Substitutions in a minibinder against a HicA family toxin

The target is a type II toxin-antitoxin system HicA family toxin from Bacillales.

Target sequence, possibly one domain of the protein: MSKKYKLYQDLKNRKKGRSYDELVSLLRKYGFRVDESKGKGSHCPVVHEKYSDLYWTLSRKKPMGVYHVKKVVKLVEEVLDRE

Starting binder sequence: QKSKAERMLELMDELFRLLFAFFRENGTLEKKKLEAFLRKEAPKVSDKIIKNIAKHFVAFILDELEDAEEAAKANQ

All structures and outcomes here are computed predictions, and none has been confirmed by experiment.

What happens when binder Ala72, which sits in helix 3 and has no steady contact with the target, is changed to Asp?

Result: Predicted binding is essentially unchanged. Asp72 makes no lasting contact either, which probably explains why the added charge matters little. The starting design remains the running best.

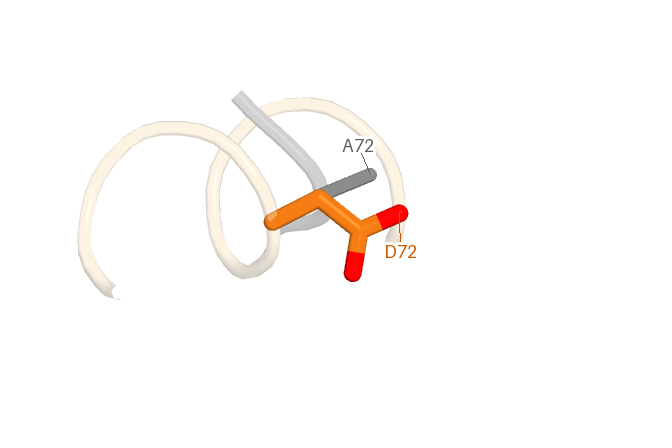
Ala72 to Asp, with the old side chain gray and the new one orange; target residues, blue in close-ups, are too distant to be drawn here. Throughout, dashed lines are the polar contacts of just the one model drawn; some don't hold up in repeat predictions, and the text doesn't count them.

Binder His56, also in helix 3, rests against target Tyr55 and Trp56. What does His56 to Gln do?

Result: The variant is predicted to bind far better and becomes the running best. Gln56 keeps the aromatic neighbours and adds hydrogen bonds to the backbone of target Tyr55 and Thr57 and to the Thr57 side chain. Its flexible amide can both donate and accept hydrogen bonds, which likely suits the polar groups of this strand. Elsewhere, binder Ile53 meets target Tyr55, and binder Asp13 loses a hydrogen bond to the target Gly39 backbone.

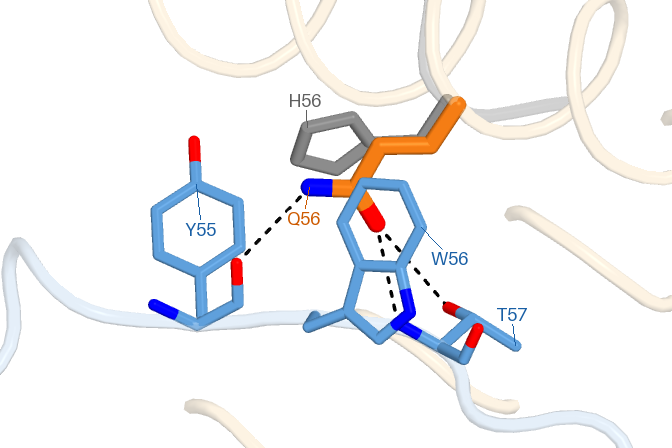
His56 to Gln, with target Tyr55, Trp56 and Thr57.

With Gln56 carried forward, what comes of Asn75 to Ala, near the binder's C terminus and without a steady target partner?

Result: Computed binding stays about level, and the substitution is not kept. Ala75 is also out of contact, so the interface seems to have nothing to gain or lose.

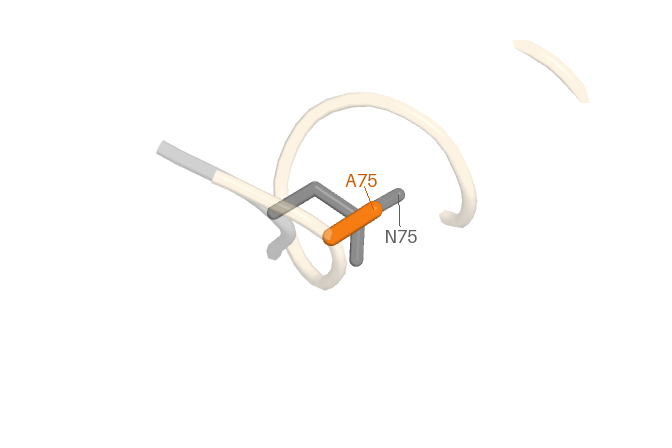
Asn75 to Ala, with no target residue near enough to draw.

In helix 3, binder Asn52 lies against target Tyr55 and hydrogen bonds to it. How does Asn52 to Ala fare?

Result: Predicted binding is weaker, so Asn52 stays. Alanine still touches Tyr55, but its methyl group cannot form the hydrogen bond, and that loss is the likely cost.

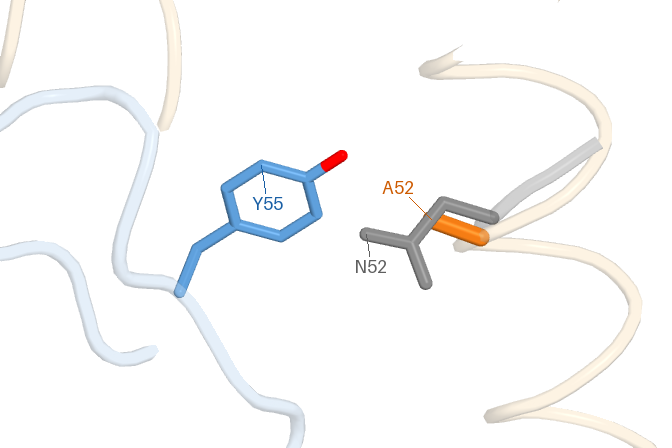
Asn52 to Ala, with target Tyr55.

Binder Ala72 still has no steady target contact. What does Ala72 to Asp do alongside Gln56?

Result: There is again no real change in predicted binding. Asp72 remains away from the target, and the running best stands.

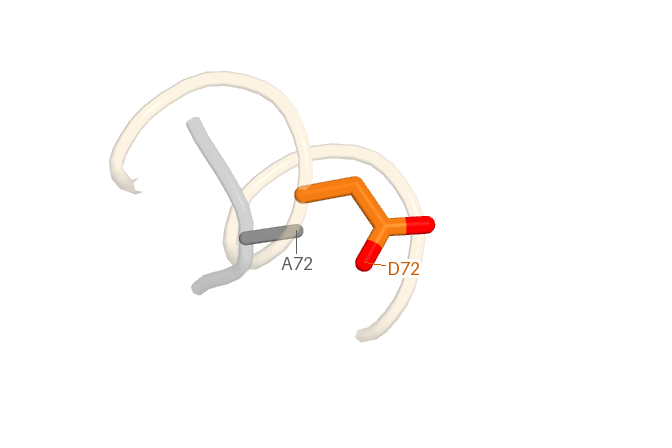
Ala72 to Asp, with no target residue within drawing distance.

Binder Gln56 hydrogen bonds to target Tyr55 and Thr57 and lies against Tyr55 and Trp56. What about Gln56 to Asn, the same amide on a shorter side chain?

Result: Computed binding goes down, and Gln56 is retained. Asn56 touches target Trp56 and Thr57 and keeps the hydrogen bonds to Thr57, but it loses Tyr55 altogether. This suggests that glutamine's length is needed to span the strand. Binder Asp63 also trades its salt bridge with target Lys61 for a hydrogen bond to His68, which may contribute.

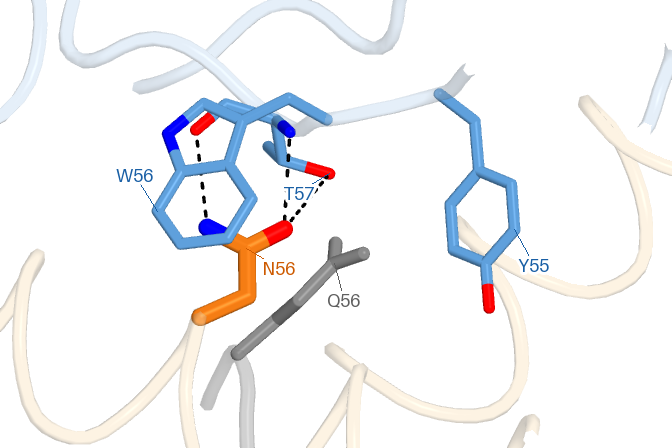
Gln56 to Asn, with target Tyr55, Trp56 and Thr57.

In helix 3, binder Lys48 only grazes target Tyr55, while binder Ala59 sits against target Tyr67. What follows from Lys48 to Ser together with Ala59 to Val?

Result: Predicted binding is improved, and both substitutions enter the running best. Ser48 remains marginal to the interface, whereas Val59 reaches target Trp56 as well as Tyr67, and binder Phe60 gains contact with target Ser42. The larger nonpolar side chain plausibly fills space by the aromatic rings, although neither substitution is tested alone.

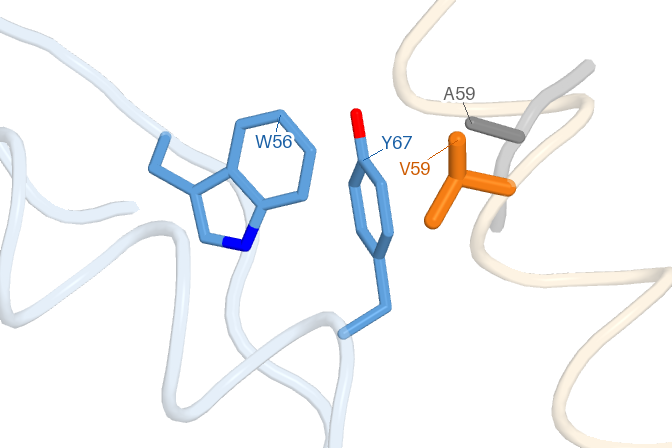
Ala59 to Val, with target Trp56 and Tyr67.

Binder Glu10, in helix 1, brushes target Lys38. Binder Asp63, in helix 3, has a salt bridge and a backbone hydrogen bond with target Lys61. What is the effect of Glu10 to Gln plus Asp63 to His?

Result: This variant is predicted to bind far worse and is dropped. Gln10 settles against Lys38, while His63 gives up Lys61 and touches target Tyr67. Binder Ile53 and Phe60 lose target Tyr55 and Ser42, respectively. Each substitution removes a negative charge near a lysine; the broken salt bridge is a likely cause, but the effects cannot be separated.

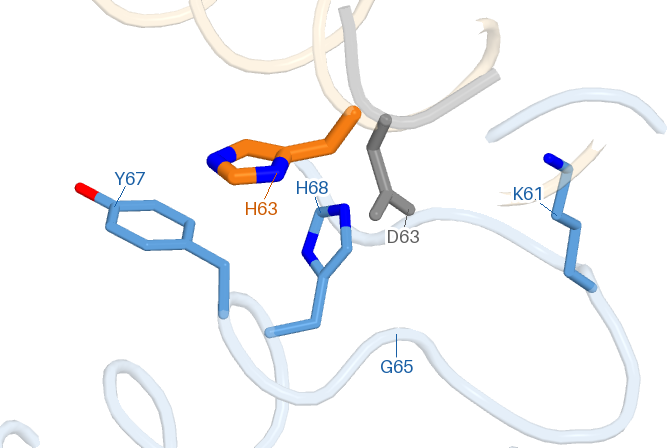
Asp63 to His, with target Lys61, Gly65, Tyr67 and His68.

Next along helix 3, binder Glu64 hydrogen bonds to target Ser59. How does the design respond to Glu64 to Gln?

Result: Predicted binding is about the same, and Glu64 stays. Gln64 only skims target Ser59 and Lys61, so neither the hydrogen bond nor the charge at this position appears essential.

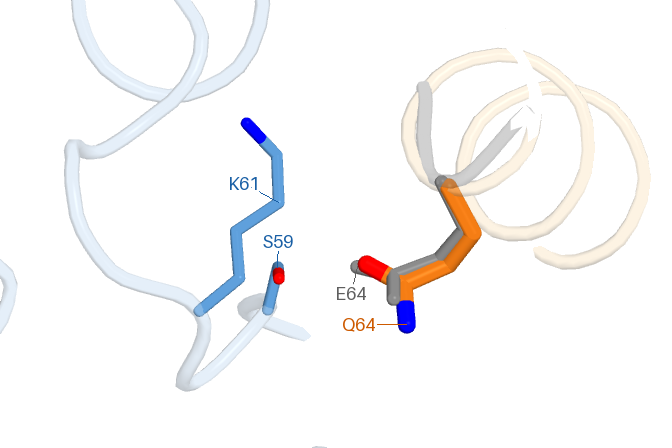
Glu64 to Gln, with target Ser59 and Lys61.

Neither Ala68 nor Ala72, late in binder helix 3, holds a steady target contact. What happens with Ala68 to Asp and Ala72 to Asp combined?

Result: Computed binding hardly moves, and neither is adopted. Asp68 finds no partner, Asp72 now touches target Tyr67, and binder Glu64 touches target Lys61. These peripheral contacts apparently add little.

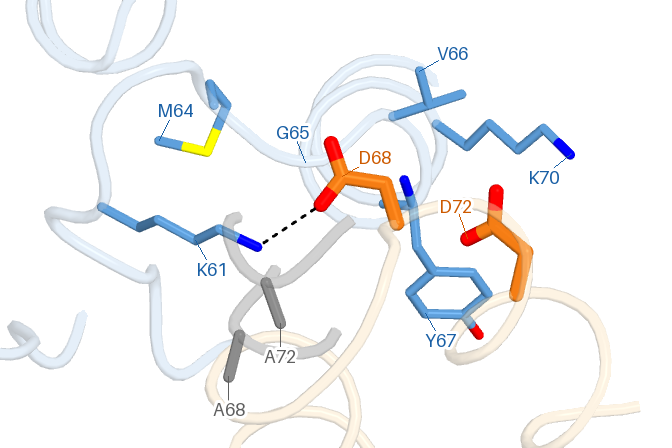
Ala68 to Asp and Ala72 to Asp, with the old binder laid onto the new pose and target residues including Lys61, Tyr67 and Lys70.

Binder Asp13, in helix 1, lies against target Lys38. What does reversing its charge with Asp13 to Arg do?

Result: Predicted binding is reduced, so Asp13 remains. Arg13 forms a salt bridge with target Asp35 but loses the Lys38 contact. A positive charge may sit poorly beside the lysine-bearing loop, outweighing the new pairing.

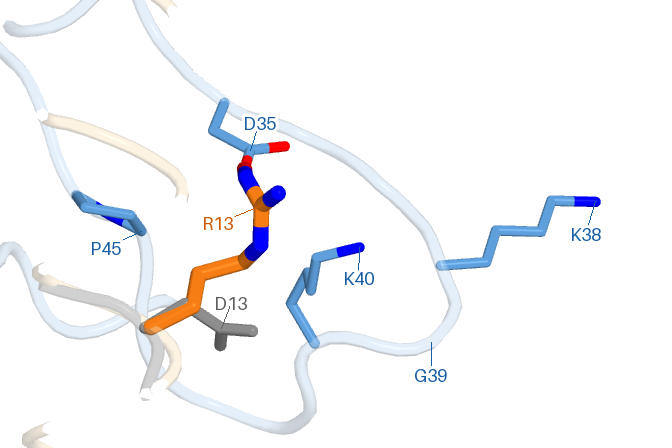
Asp13 to Arg, with target Asp35, Lys38, Gly39, Lys40 and Pro45.

Binder Ile49, in helix 3, makes only glancing contact with target Tyr55, and binder Ala72 has no steady partner. How does Ile49 to Val with Ala72 to Asp compare?

Result: The variant is predicted to bind about as well as the running best, which stays in place. Val49 is just as marginal to Tyr55, and Asp72 again meets target Tyr67 without evident benefit.

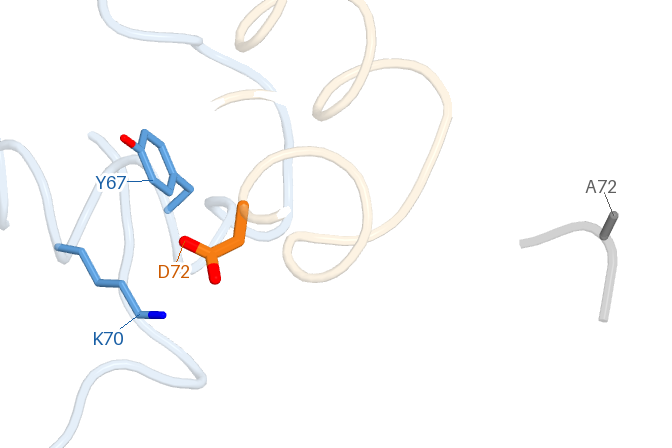
Ala72 to Asp, with target Tyr67 and Lys70 and the old binder overlaid on the new pose.

Binder Glu10 and Ile49 lightly touch target Lys38 and Tyr55, respectively. What comes of Glu10 to Asp paired with Ile49 to Arg?

Result: Predicted binding is much weaker, and the pair is discarded. The binder can no longer be placed reliably on the target, so there are no contacts to explain the drop or show which substitution is responsible.

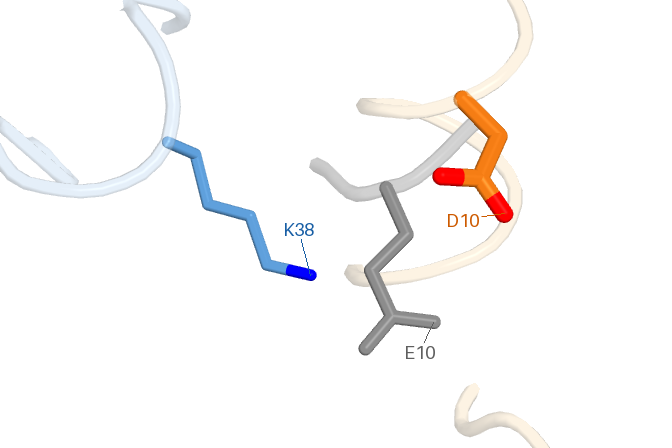
Glu10 to Asp, with target Lys38.

In the running best, which carries Ser48, Gln56 and Val59, Ala72 lacks a steady target contact. What does Ala72 to Asp do by itself here?

Result: Predicted binding is effectively unchanged, and Ala72 stays. Asp72 rests against target Tyr67, but a carboxylate probably gains little from touching an aromatic ring at the rim of the interface.

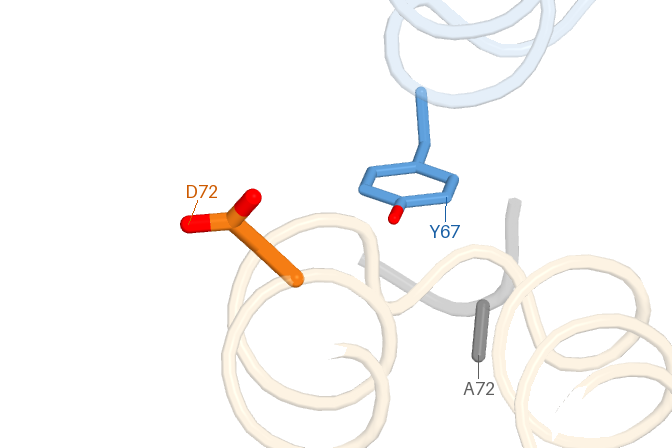
Ala72 to Asp, with target Tyr67 and the old binder superimposed on the new pose.

Binder Asn52 still touches and hydrogen bonds to target Tyr55. How does Asn52 to Ala fare now that Ser48 and Val59 are present?

Result: Computed binding goes down, and Asn52 is kept. Ala52 retains the contact without the hydrogen bond. Binder Ile53 also loses Tyr55, and binder Gln56 loses its bond to that residue's backbone, so Asn52 may help seat this stretch of helix. New hydrogen bonds from binder Ser3 and Asp13 to target Arg33 and Gly39 evidently do not compensate.

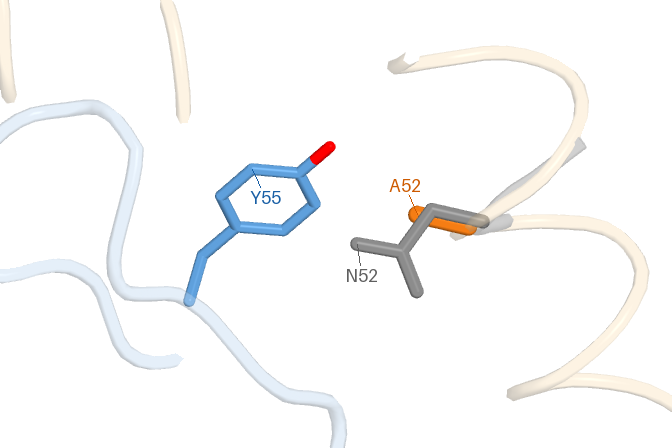
Asn52 to Ala, beside target Tyr55.

Binder Asp13 contacts target Lys38, while binder Phe37, in helix 2, has no steady target contact. What is the outcome of Asp13 to Asn with Phe37 to Tyr?

Result: The variant is predicted to bind worse and is not carried forward. Asn13 leaves Lys38, hydrogen bonds to target Asp35 and touches Pro45. Tyr37 stays off the interface, and binder Ile53 loses target Tyr55. A preference for negative charge near Lys38 would fit both the Asn13 and Arg13 variants, though an effect of Tyr37 on the binder's fold cannot be excluded.

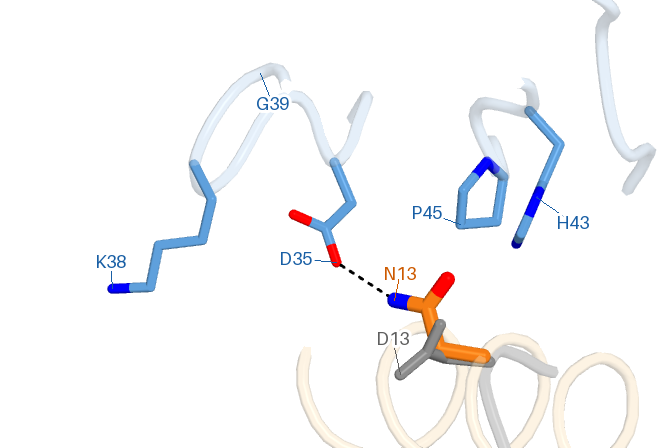
Asp13 to Asn, with target Asp35, Lys38, Gly39, His43 and Pro45.

The best design overall carries Lys48 to Ser, His56 to Gln and Ala59 to Val. It is predicted to bind far better than the starting design, and its interface is modelled with confidence.

Final binder sequence: QKSKAERMLELMDELFRLLFAFFRENGTLEKKKLEAFLRKEAPKVSDSIIKNIAKQFVVFILDELEDAEEAAKANQ

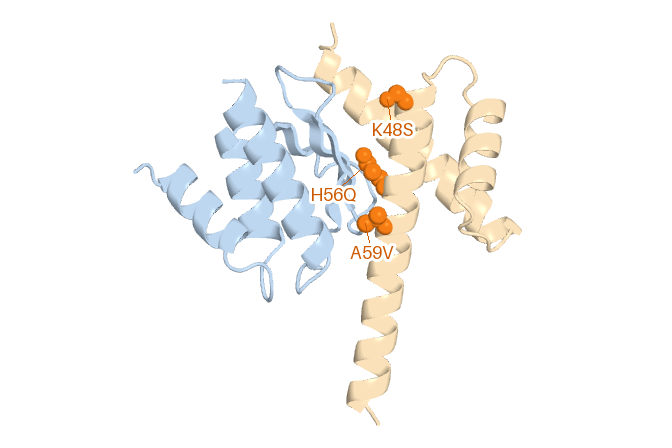
The whole final complex, with the target pale blue, the binder pale orange and the side chains that differ from the start as orange spheres.

What does this target want from a binder? The predictions favor a pair of helices covering its strands, with well-matched polar groups along target Tyr55 to Thr57. The clearest preference is for glutamine at binder position 56, where it outperforms both histidine and the shorter asparagine. Position 52 favors asparagine, which can hydrogen bond to target Tyr55. A small branched nonpolar residue at position 59 appears to suit target Trp56 and Tyr67, though Val59 is seen only together with Ser48.

Nonpolar binder residues supply much of the remaining modelled interface. Met8, Leu9 and Met12 cover the patch around target Pro45, Val47 and Tyr55, Ile53 adjoins that tyrosine, and Phe16, Phe20 and Phe60 gather around target His43. None of these is varied, so their role is inferred from the structure alone. Acidic binder residues face the target's basic ones: Glu6 meets Arg33, Asp13 meets Lys38, and Asp63 and Asp67 meet Lys61.

The predictions argue against shortening binder Gln56, removing the amide of Asn52 or reversing the charge of Asp13. Paired substitutions also suggest caution about neutralizing Asp13 or Asp63, altering Glu10, or putting arginine at position 49. The changes tried at binder positions 64, 68, 72 and 75 offer no predicted gain.